# Designing a minibinder for a bacterial prolyl isomerase

This site on a bacterial peptidyl-prolyl cis-trans isomerase poses a mixed chemical problem. Aromatic and aliphatic side chains lie among loops rich in amides and charges, so a binder must cover oily surface without leaving polar groups short of partners.

Target sequence: MPAAHILMTTTVGPMTLELDAENAPKTVENFLSYVADGFYDGTIFHRVIDNFMIQGGGFTADMEQKETKAPIENEANNGLKNAHGTIAMARTQDPHSATAQFFINVQDNDFLNHTGENMQGWGYTVFGKVTQGEDVLDKIRCVQTGGQAGHQDVPVEPIIIESVTVIDD

Starting binder, 67 residues: EKEKVKKQYNIMKKYMTSNLPEMEKKMGKEKAEEMMKQMEEYMENGEYDKLMALMPQIFDEFIMNQQ

Predicted starting complex, target first:
């Protein structure tokens, strides 16, 4: 079973991720469709909370939210856990509302895991993990943050996702 | 382990305090105050399993719902 491997190049360095198309097929397909469009190029990590997660893929450095495709079904019932280093889909309160935004866990966040098919229990779909570039992840999680454009926890110096590309092993 | 729960509690408390008016609007003032009190009691008494059981609702409603 070929895993999808991606290279996420940021202004503070590269990270390699392995995506789990077997356990999160709709989520990985959706993410890769944004990658193929170049959607993530020039977006930022707009929300960084040390000891929790780093979130990106939806806003430009000017804090403008990019238009997205249709939302996808929540796949958090796939058994994958929101452990340190995993990538998962951000969403609204509707469990089935994820589009483009993602977060990378920088702590084991068990309270984000699926416990049941209800509003509070659906959790957040894990669809992969960082396999190289943990040092980059560590740099991002510790940056200085503040309020900007009505958002909290925004990196003072923008951390820009320069490109996201599929790589072959 | 206790240090991880303490860090998560501090994050949760920060966001609930910062967003109290919105929290009160969504769930009612009485319920919001009860939740904050219950959370503080669990932390003070070392009832970490019970504190962790409250976290999904709070993080989902007030921290993760900032997309």
């Amino acid at each position: 079973m070929p895993a999808a491997h991606i290279l996420m190049t940021t202004t503070v360095g590269p990270m390699t991720l392995e995506l789990d198309a077997e356990n999160a097929p709709k989520t990985v397909e959706n993410f890769l469709s944004y990658v193929a469009d170049g959607f993530y190029d020039g977006t930022i990590f707009h929300r960084v909370i040390d000891n929790f997660m780093i979130q990106g893929g939806g806003f430009t450095a000017d804090m403008e939210q990019k238009e997205t495709k249709a939302p996808i079904e929540n796949e958090a019932n796939n058994g994958l856990k929101n452990a340190h280093g995993t990538i998962a889909m951000a969403r609204t309160q509707d469990p089935h509302s994820a589009t483009a935004q993602f977060f990378i866990n920088v702590q084991d966040n068990d309270f984000l895991n699926h416990t049941g098919e209800n509003m509070q229990g659906w959790g957040y779909t894990v669809f992969g993990k960082v396999t190289q570039g943990e040092d980059v992840l560590d740099k991002i999680r510790c940056v200085q943050t503040g309020g900007q454009a009505g958002h909290q926890d925004v990196p003072v110096e923008p951390i820009i996702i320069e490109s996201v590309t599929v790589i072959d092993d | 382990e206790k240090e991880k729960v303490k860090k998560q509690y501090n994050i949760m408390k920060k966001y609930m305090t910062s967003n109290l008016p919105e929290m009160e609007k969504k769930m009612g003032k009485e319920k919001a105050e009860e939740m904050m009190k219950q959370m503080e009691e669990y932390m003070e008494n070392g009832e970490y399993d019970k504190l962790m059981a409250l976290m999904p609702q709070i993080f989902d409603e007030f921290i993760m719902n900032q997309q």

The binder faces the target with its first and third helices. All structures are predictions, and each edit's effect is inferred from how a model rates the interface, not from experiment. Each variant is built on and compared with the current lead, the best design so far.

## K4H

What does K4H do in the binder's first helix? It scores below the starting design. K4 rests against target Q107, but the variant has no reliably modelled pose, so histidine's contacts cannot explain the result.

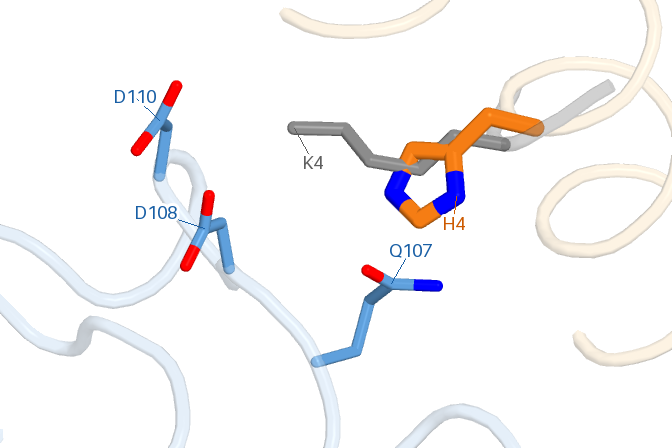
K4H overlaid on the earlier pose near target Q107, D108 and D110, with the old side chain gray, the new one orange and target residues blue. Throughout, dashed lines are the polar contacts of just the one model drawn; some don't hold up in repeat predictions, and the text doesn't count them.

## P56K

How does P56K fare in the third helix? It brings a large predicted gain and becomes the current lead. Proline only packs against target F111. Lysine keeps that contact, reaches L112, and hydrogen-bonds to T115 and the backbones of N113, Q120 and G121. Its long chain probably suits the oily rim while its amine finds the loop's oxygens. Binder Q8 also gains hydrogen bonds to target D110.

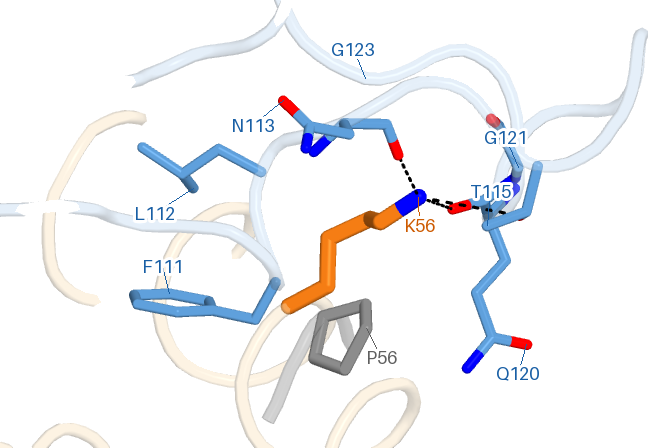
P56K with target F111, L112, N113, T115, Q120 and G121.

## F59I/D60E

What follows from F59I/D60E in the third helix? Predicted binding is much weaker. Binder F59 lies against target F111, L112 and Y124, whereas isoleucine reaches only F111. The longer E60 still touches Y124 but loses aspartate's hydrogen bond to it. Either edit could be responsible.

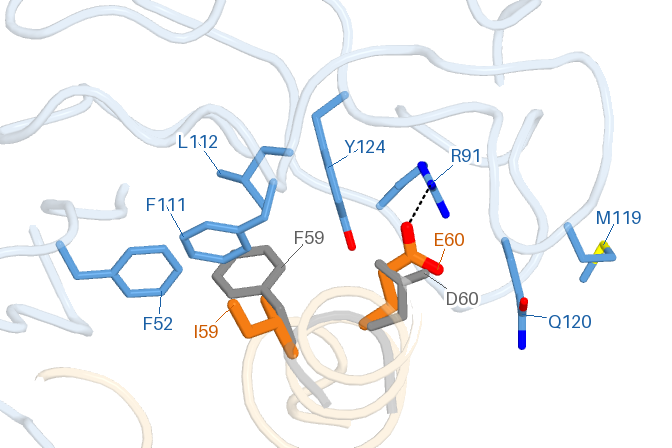
F59I/D60E with target F111, L112 and Y124.

## M12E

Where does M12E, in the first helix, leave the design? It scores far below the current lead. Methionine nestles against target F52 and F111, while glutamate hardly meets F111. A carboxylate is costly to strip of water and is probably a poor neighbor for these rings.

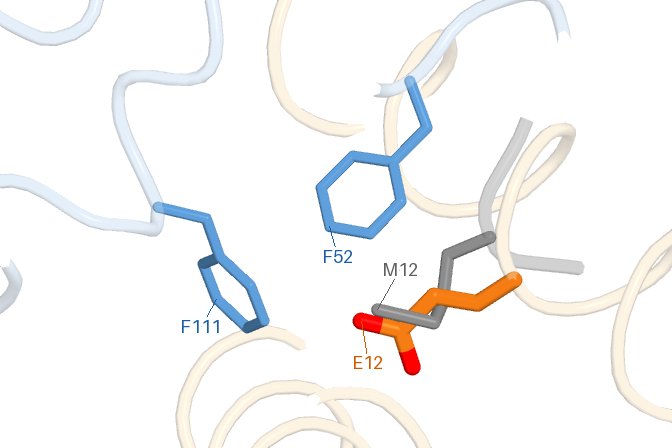
M12E with target F52 and F111.

## K7E

Does the charge reversal K7E matter? Predicted binding is essentially unchanged, and the edit is not kept. Both side chains only graze target Q107, suggesting that this first-helix position lies at the margin of the interface.

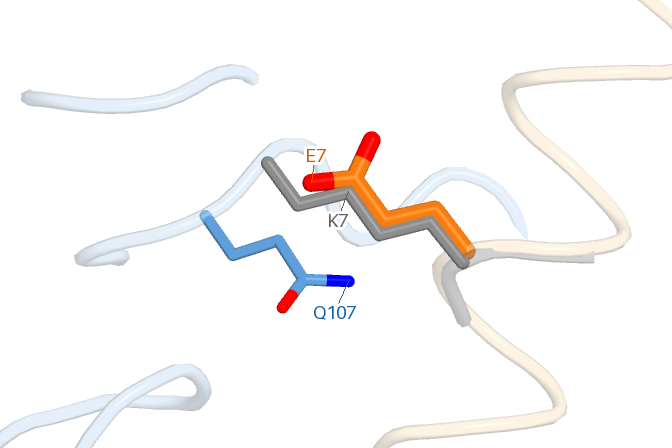
K7E with target Q107.

## F59Y

What is the effect of adding a hydroxyl with F59Y? The calculation strongly disfavors it. Tyrosine keeps phenylalanine's contacts with target F111, L112 and Y124 and adds F52, so lost packing is not the explanation. The hydroxyl may be unwelcome in this oily patch. Binder K26 also comes near target R47, a like charge.

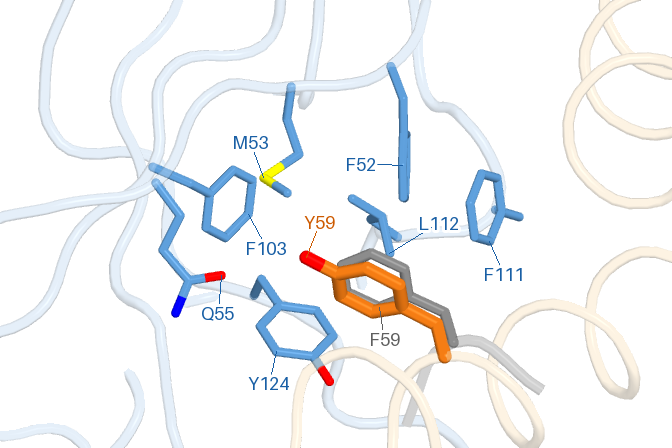
F59Y with target F52, F111, L112 and Y124.

## I63Q

How does the design respond to I63Q, late in the third helix? The result is a large predicted loss. Binder I63 makes a backbone hydrogen bond to target R47, whereas glutamine only brushes R47 and R91. The pose shifts, and binder Q8 loses its bonds to target D110. Isoleucine's shape may help seat the helix.

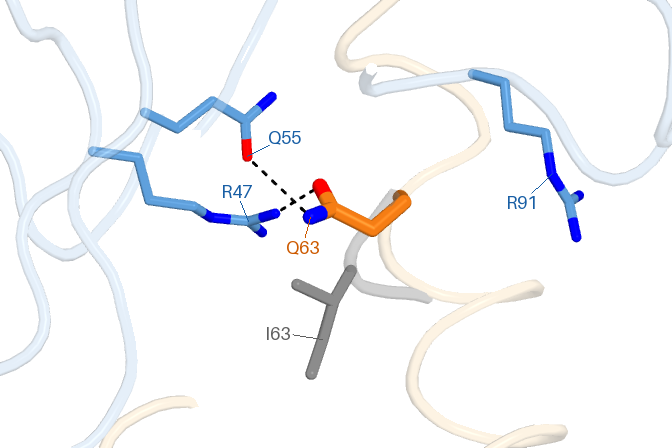
I63Q with target R47 and R91, the old binder overlaid on the new pose.

## N19H/N65G

What happens with N19H/N65G, one edit in each contacting helix? The pair scores above the current lead and replaces it. N19 scarcely reaches target Q152, but histidine packs against Q152 and D153 and hydrogen-bonds to D153. G65 gives up asparagine's contact with target Q93. The polar ring meeting a carboxylate is a plausible source of the gain, though neither edit is tested alone.

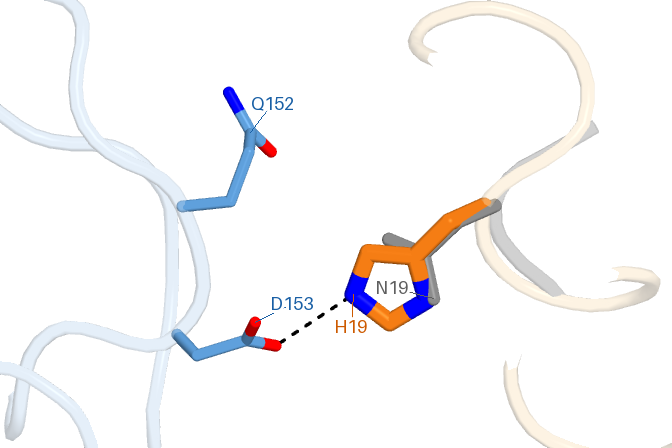
N19H with target Q152 and D153.

## K7E/Q67D

How does K7E/Q67D compare? It scores about level with the current lead and is set aside. E7 loosens lysine's contact with target Q107. At the binder's tail, D67 trades glutamine's packing on target Q101 for a salt bridge with R47 and a hydrogen bond to Q55. Meanwhile binder I63 loses its packing on R47, and binder F59 leaves target F111, which may cancel any benefit.

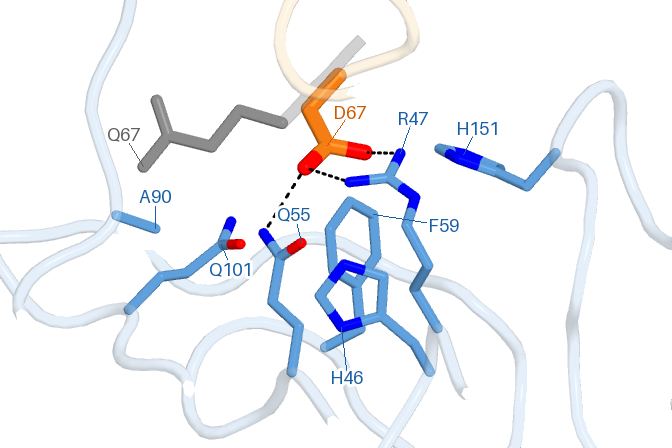
Q67D with target R47, Q55 and Q101.

## E22T/M55Y

What comes of E22T/M55Y, in the first and third helices? Predicted binding is weaker. Threonine touches target Q152 as glutamate does, and tyrosine takes over methionine's contact with F111. Binder Q8 loses contacts with target D108 and N109, but nothing ties the loss clearly to either edit.

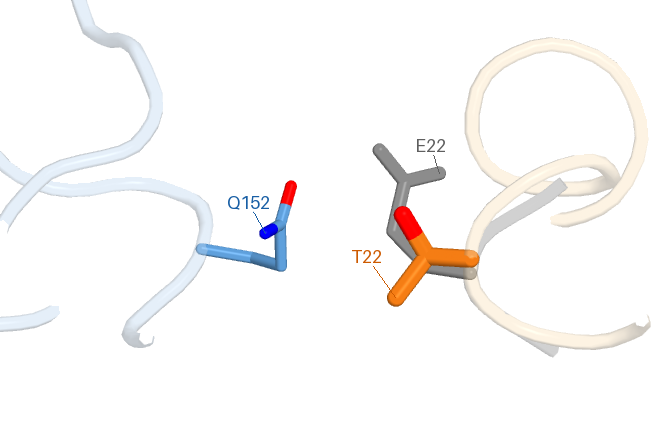
E22T with target Q152.

## I63F

What does the calculation make of I63F? The variant scores far below the current lead. Phenylalanine keeps isoleucine's packing on target R47 and F52 and adds I49, but the backbone hydrogen bond to R47 disappears. The ring may fit less comfortably than a compact, branched side chain despite touching more.

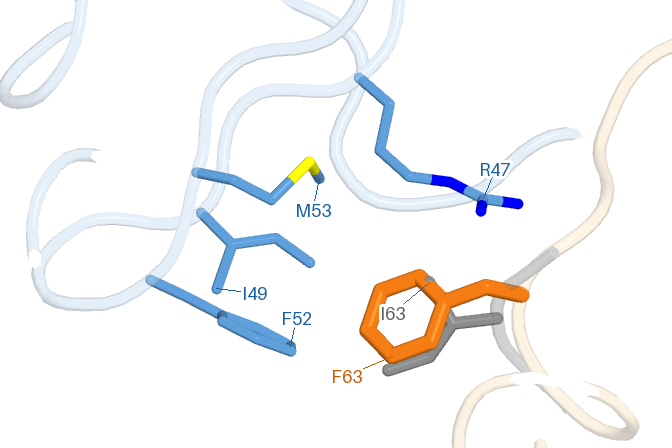
I63F with target R47, I49 and F52.

## K7I/Y15F

How does K7I/Y15F fare in the first helix? It gives a predicted loss. I7 sits more loosely against target Q107 than lysine does. F15 keeps tyrosine's packing on target I49 but loses both the packing and the hydrogen bond with D153. The missing hydroxyl is the likelier cause, although the edits are not separated.

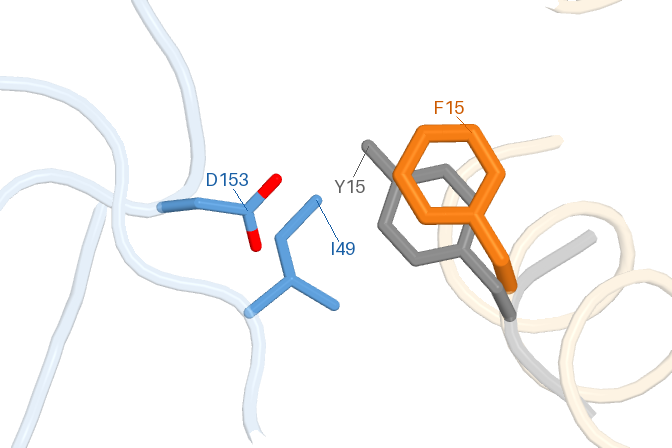
Y15F with target I49 and D153.

## Q8F

What changes with Q8F, also in the first helix? Predicted binding is much weaker. Binder Q8 hydrogen-bonds to the backbones of target D108, D110 and F111 and to the side chain of D110. Phenylalanine merely packs against F111, and binder K4 loses its salt bridge with D108. This loop appears to need an amide's ability to donate and accept hydrogen bonds.

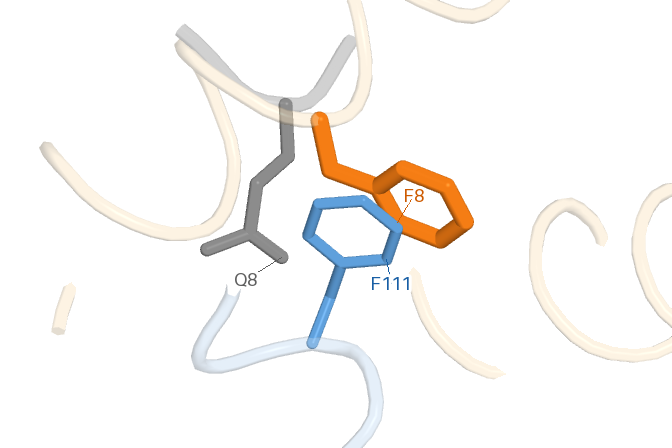
Q8F with target F111, the old binder overlaid on the new pose.

## Y15R

Where does Y15R place the design? It is strongly disfavored by the calculation. Arginine still packs on target I49 and replaces tyrosine's hydrogen bond to D153 with a salt bridge, while binder Q8 loses its bonds to target D110. Taken with Y15F, this suggests that the position needs the ring and hydroxyl together.

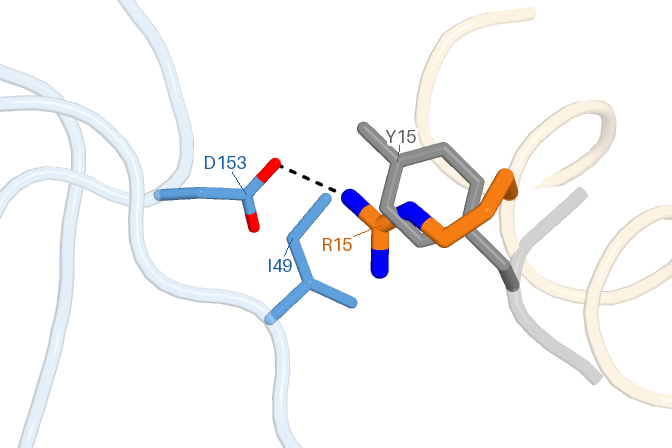
Y15R with target I49 and D153.

## K7A

Does shortening a side chain with K7A make a difference? The calculation sees little change, and the current lead stays. Alanine barely reaches target Q107, which lysine packs against. As with K7E, that contact seems dispensable.

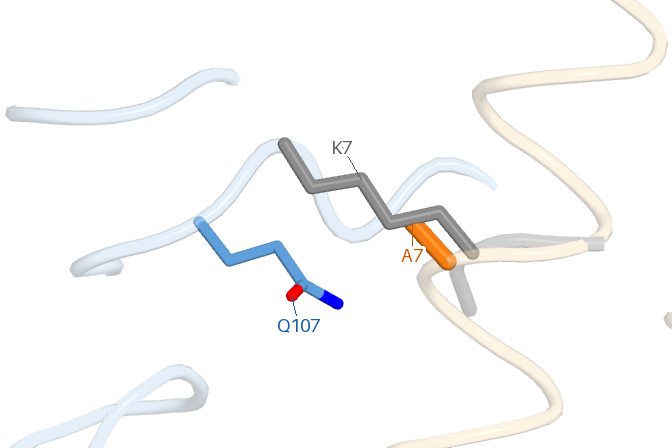
K7A with target Q107.

## H19M/I63L

What follows from H19M/I63L? The pair brings a large predicted loss. M19 still touches target Q152 but loses histidine's packing and hydrogen bond with D153. L63 keeps the backbone bond to target R47 but no longer packs on R47 or F52 as isoleucine does. Both edits remove contacts, so their shares are unknown.

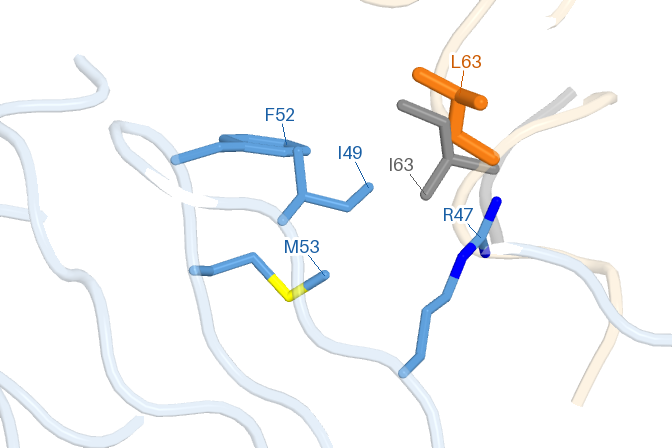
I63L with target R47, I49 and F52.

## Q8F/K56R

How does Q8F/K56R score? It falls below the current lead. F8 lies along target D108 through F111 without glutamine's hydrogen bonds. R56 keeps lysine's bonds to the target's N113 and Q120 backbones and exchanges the G121 bond for one to F111. The loss is smaller than with Q8F alone, so arginine may partly compensate, but it is never tried by itself.

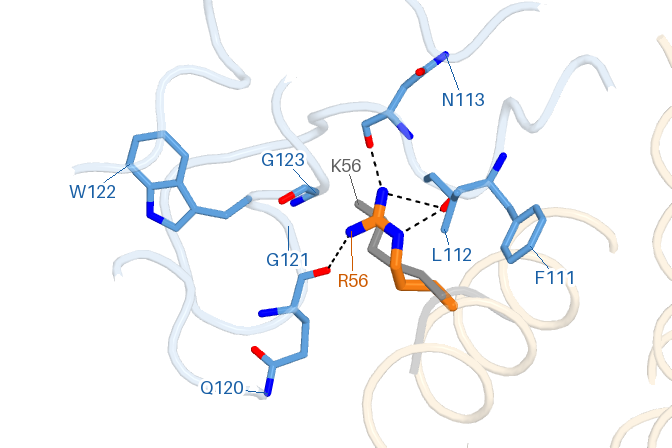
K56R with target F111, L112, N113, Q120 and G121.

## I11M

What does I11M do in the first helix? Predicted binding is stronger, and the variant becomes the current lead. Isoleucine sits against polar target N51 and Q107, whereas methionine packs on F52 and F111. Its longer, flexible chain probably lets it reach these better-matched aromatic partners.

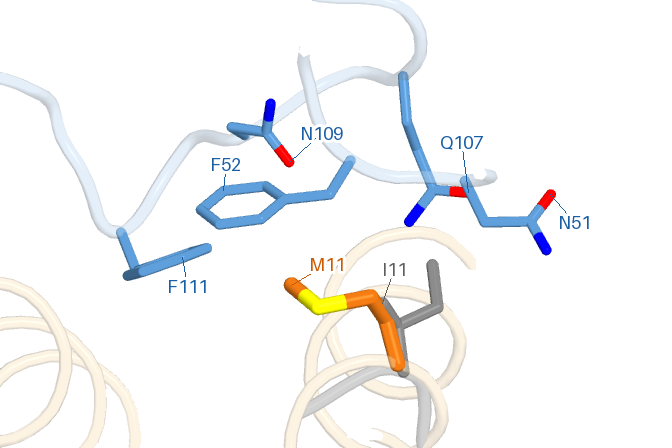
I11M with target N51, F52, Q107 and F111.

## M52L/I63F

What is the effect of M52L/I63F in the third helix? The calculation disfavors it. L52 touches target F111 just as methionine does. F63 keeps isoleucine's packing and backbone bond with target R47 and adds I49 and F52, but binder M64 loses target Q55 and A90. The ring may disturb its neighbors, consistent with I63F alone, though M52L could also contribute.

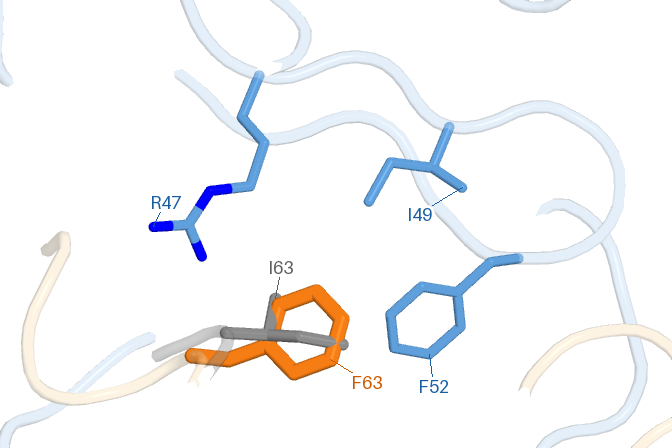
I63F with target R47, I49 and F52.

## The resulting design

The best design is I11M/N19H/P56K/N65G. It scores far above the start and has a confidently predicted interface.

Final sequence: EKEKVKKQYNMMKKYMTSHLPEMEKKMGKEKAEEMMKQMEEYMENGEYDKLMALMKQIFDEFIMGQQ

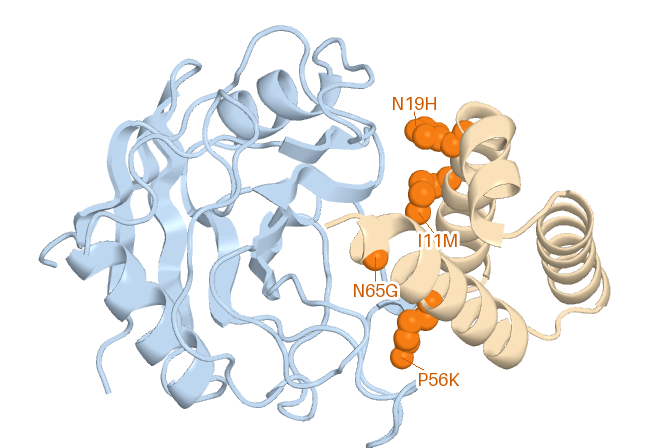
The final complex, with the target pale blue, the binder pale orange and side chains that differ from the start shown as orange spheres.

## What this target wants from a binder

The predictions favor a nonpolar core against target F52 and F111, supplied by binder M11, M12 and F59, with M52 and M55 also covering F111. At binder position 63, isoleucine beside target R47 is preferred to every alternative tried.

Around that core, they favor well-placed hydrogen bonds. Binder K56, the largest predicted gain, reaches the backbones of target N113, Q120 and G121, while binder Q8 engages the loop from D108 to F111. Binder Y15 and H19 meet target D153, and binder D60 bonds to target Y124, although the evidence for H19 and D60 comes only from paired edits. Binder K4 pairs with target D108 and D110, whereas position 7 tolerates glutamate or alanine.

The calculation argues against a carboxylate at binder position 12, a hydroxyl on F59, and aromatic rings at 8 or 63. A new salt bridge, as with R15 or D67, does not by itself bring a predicted gain.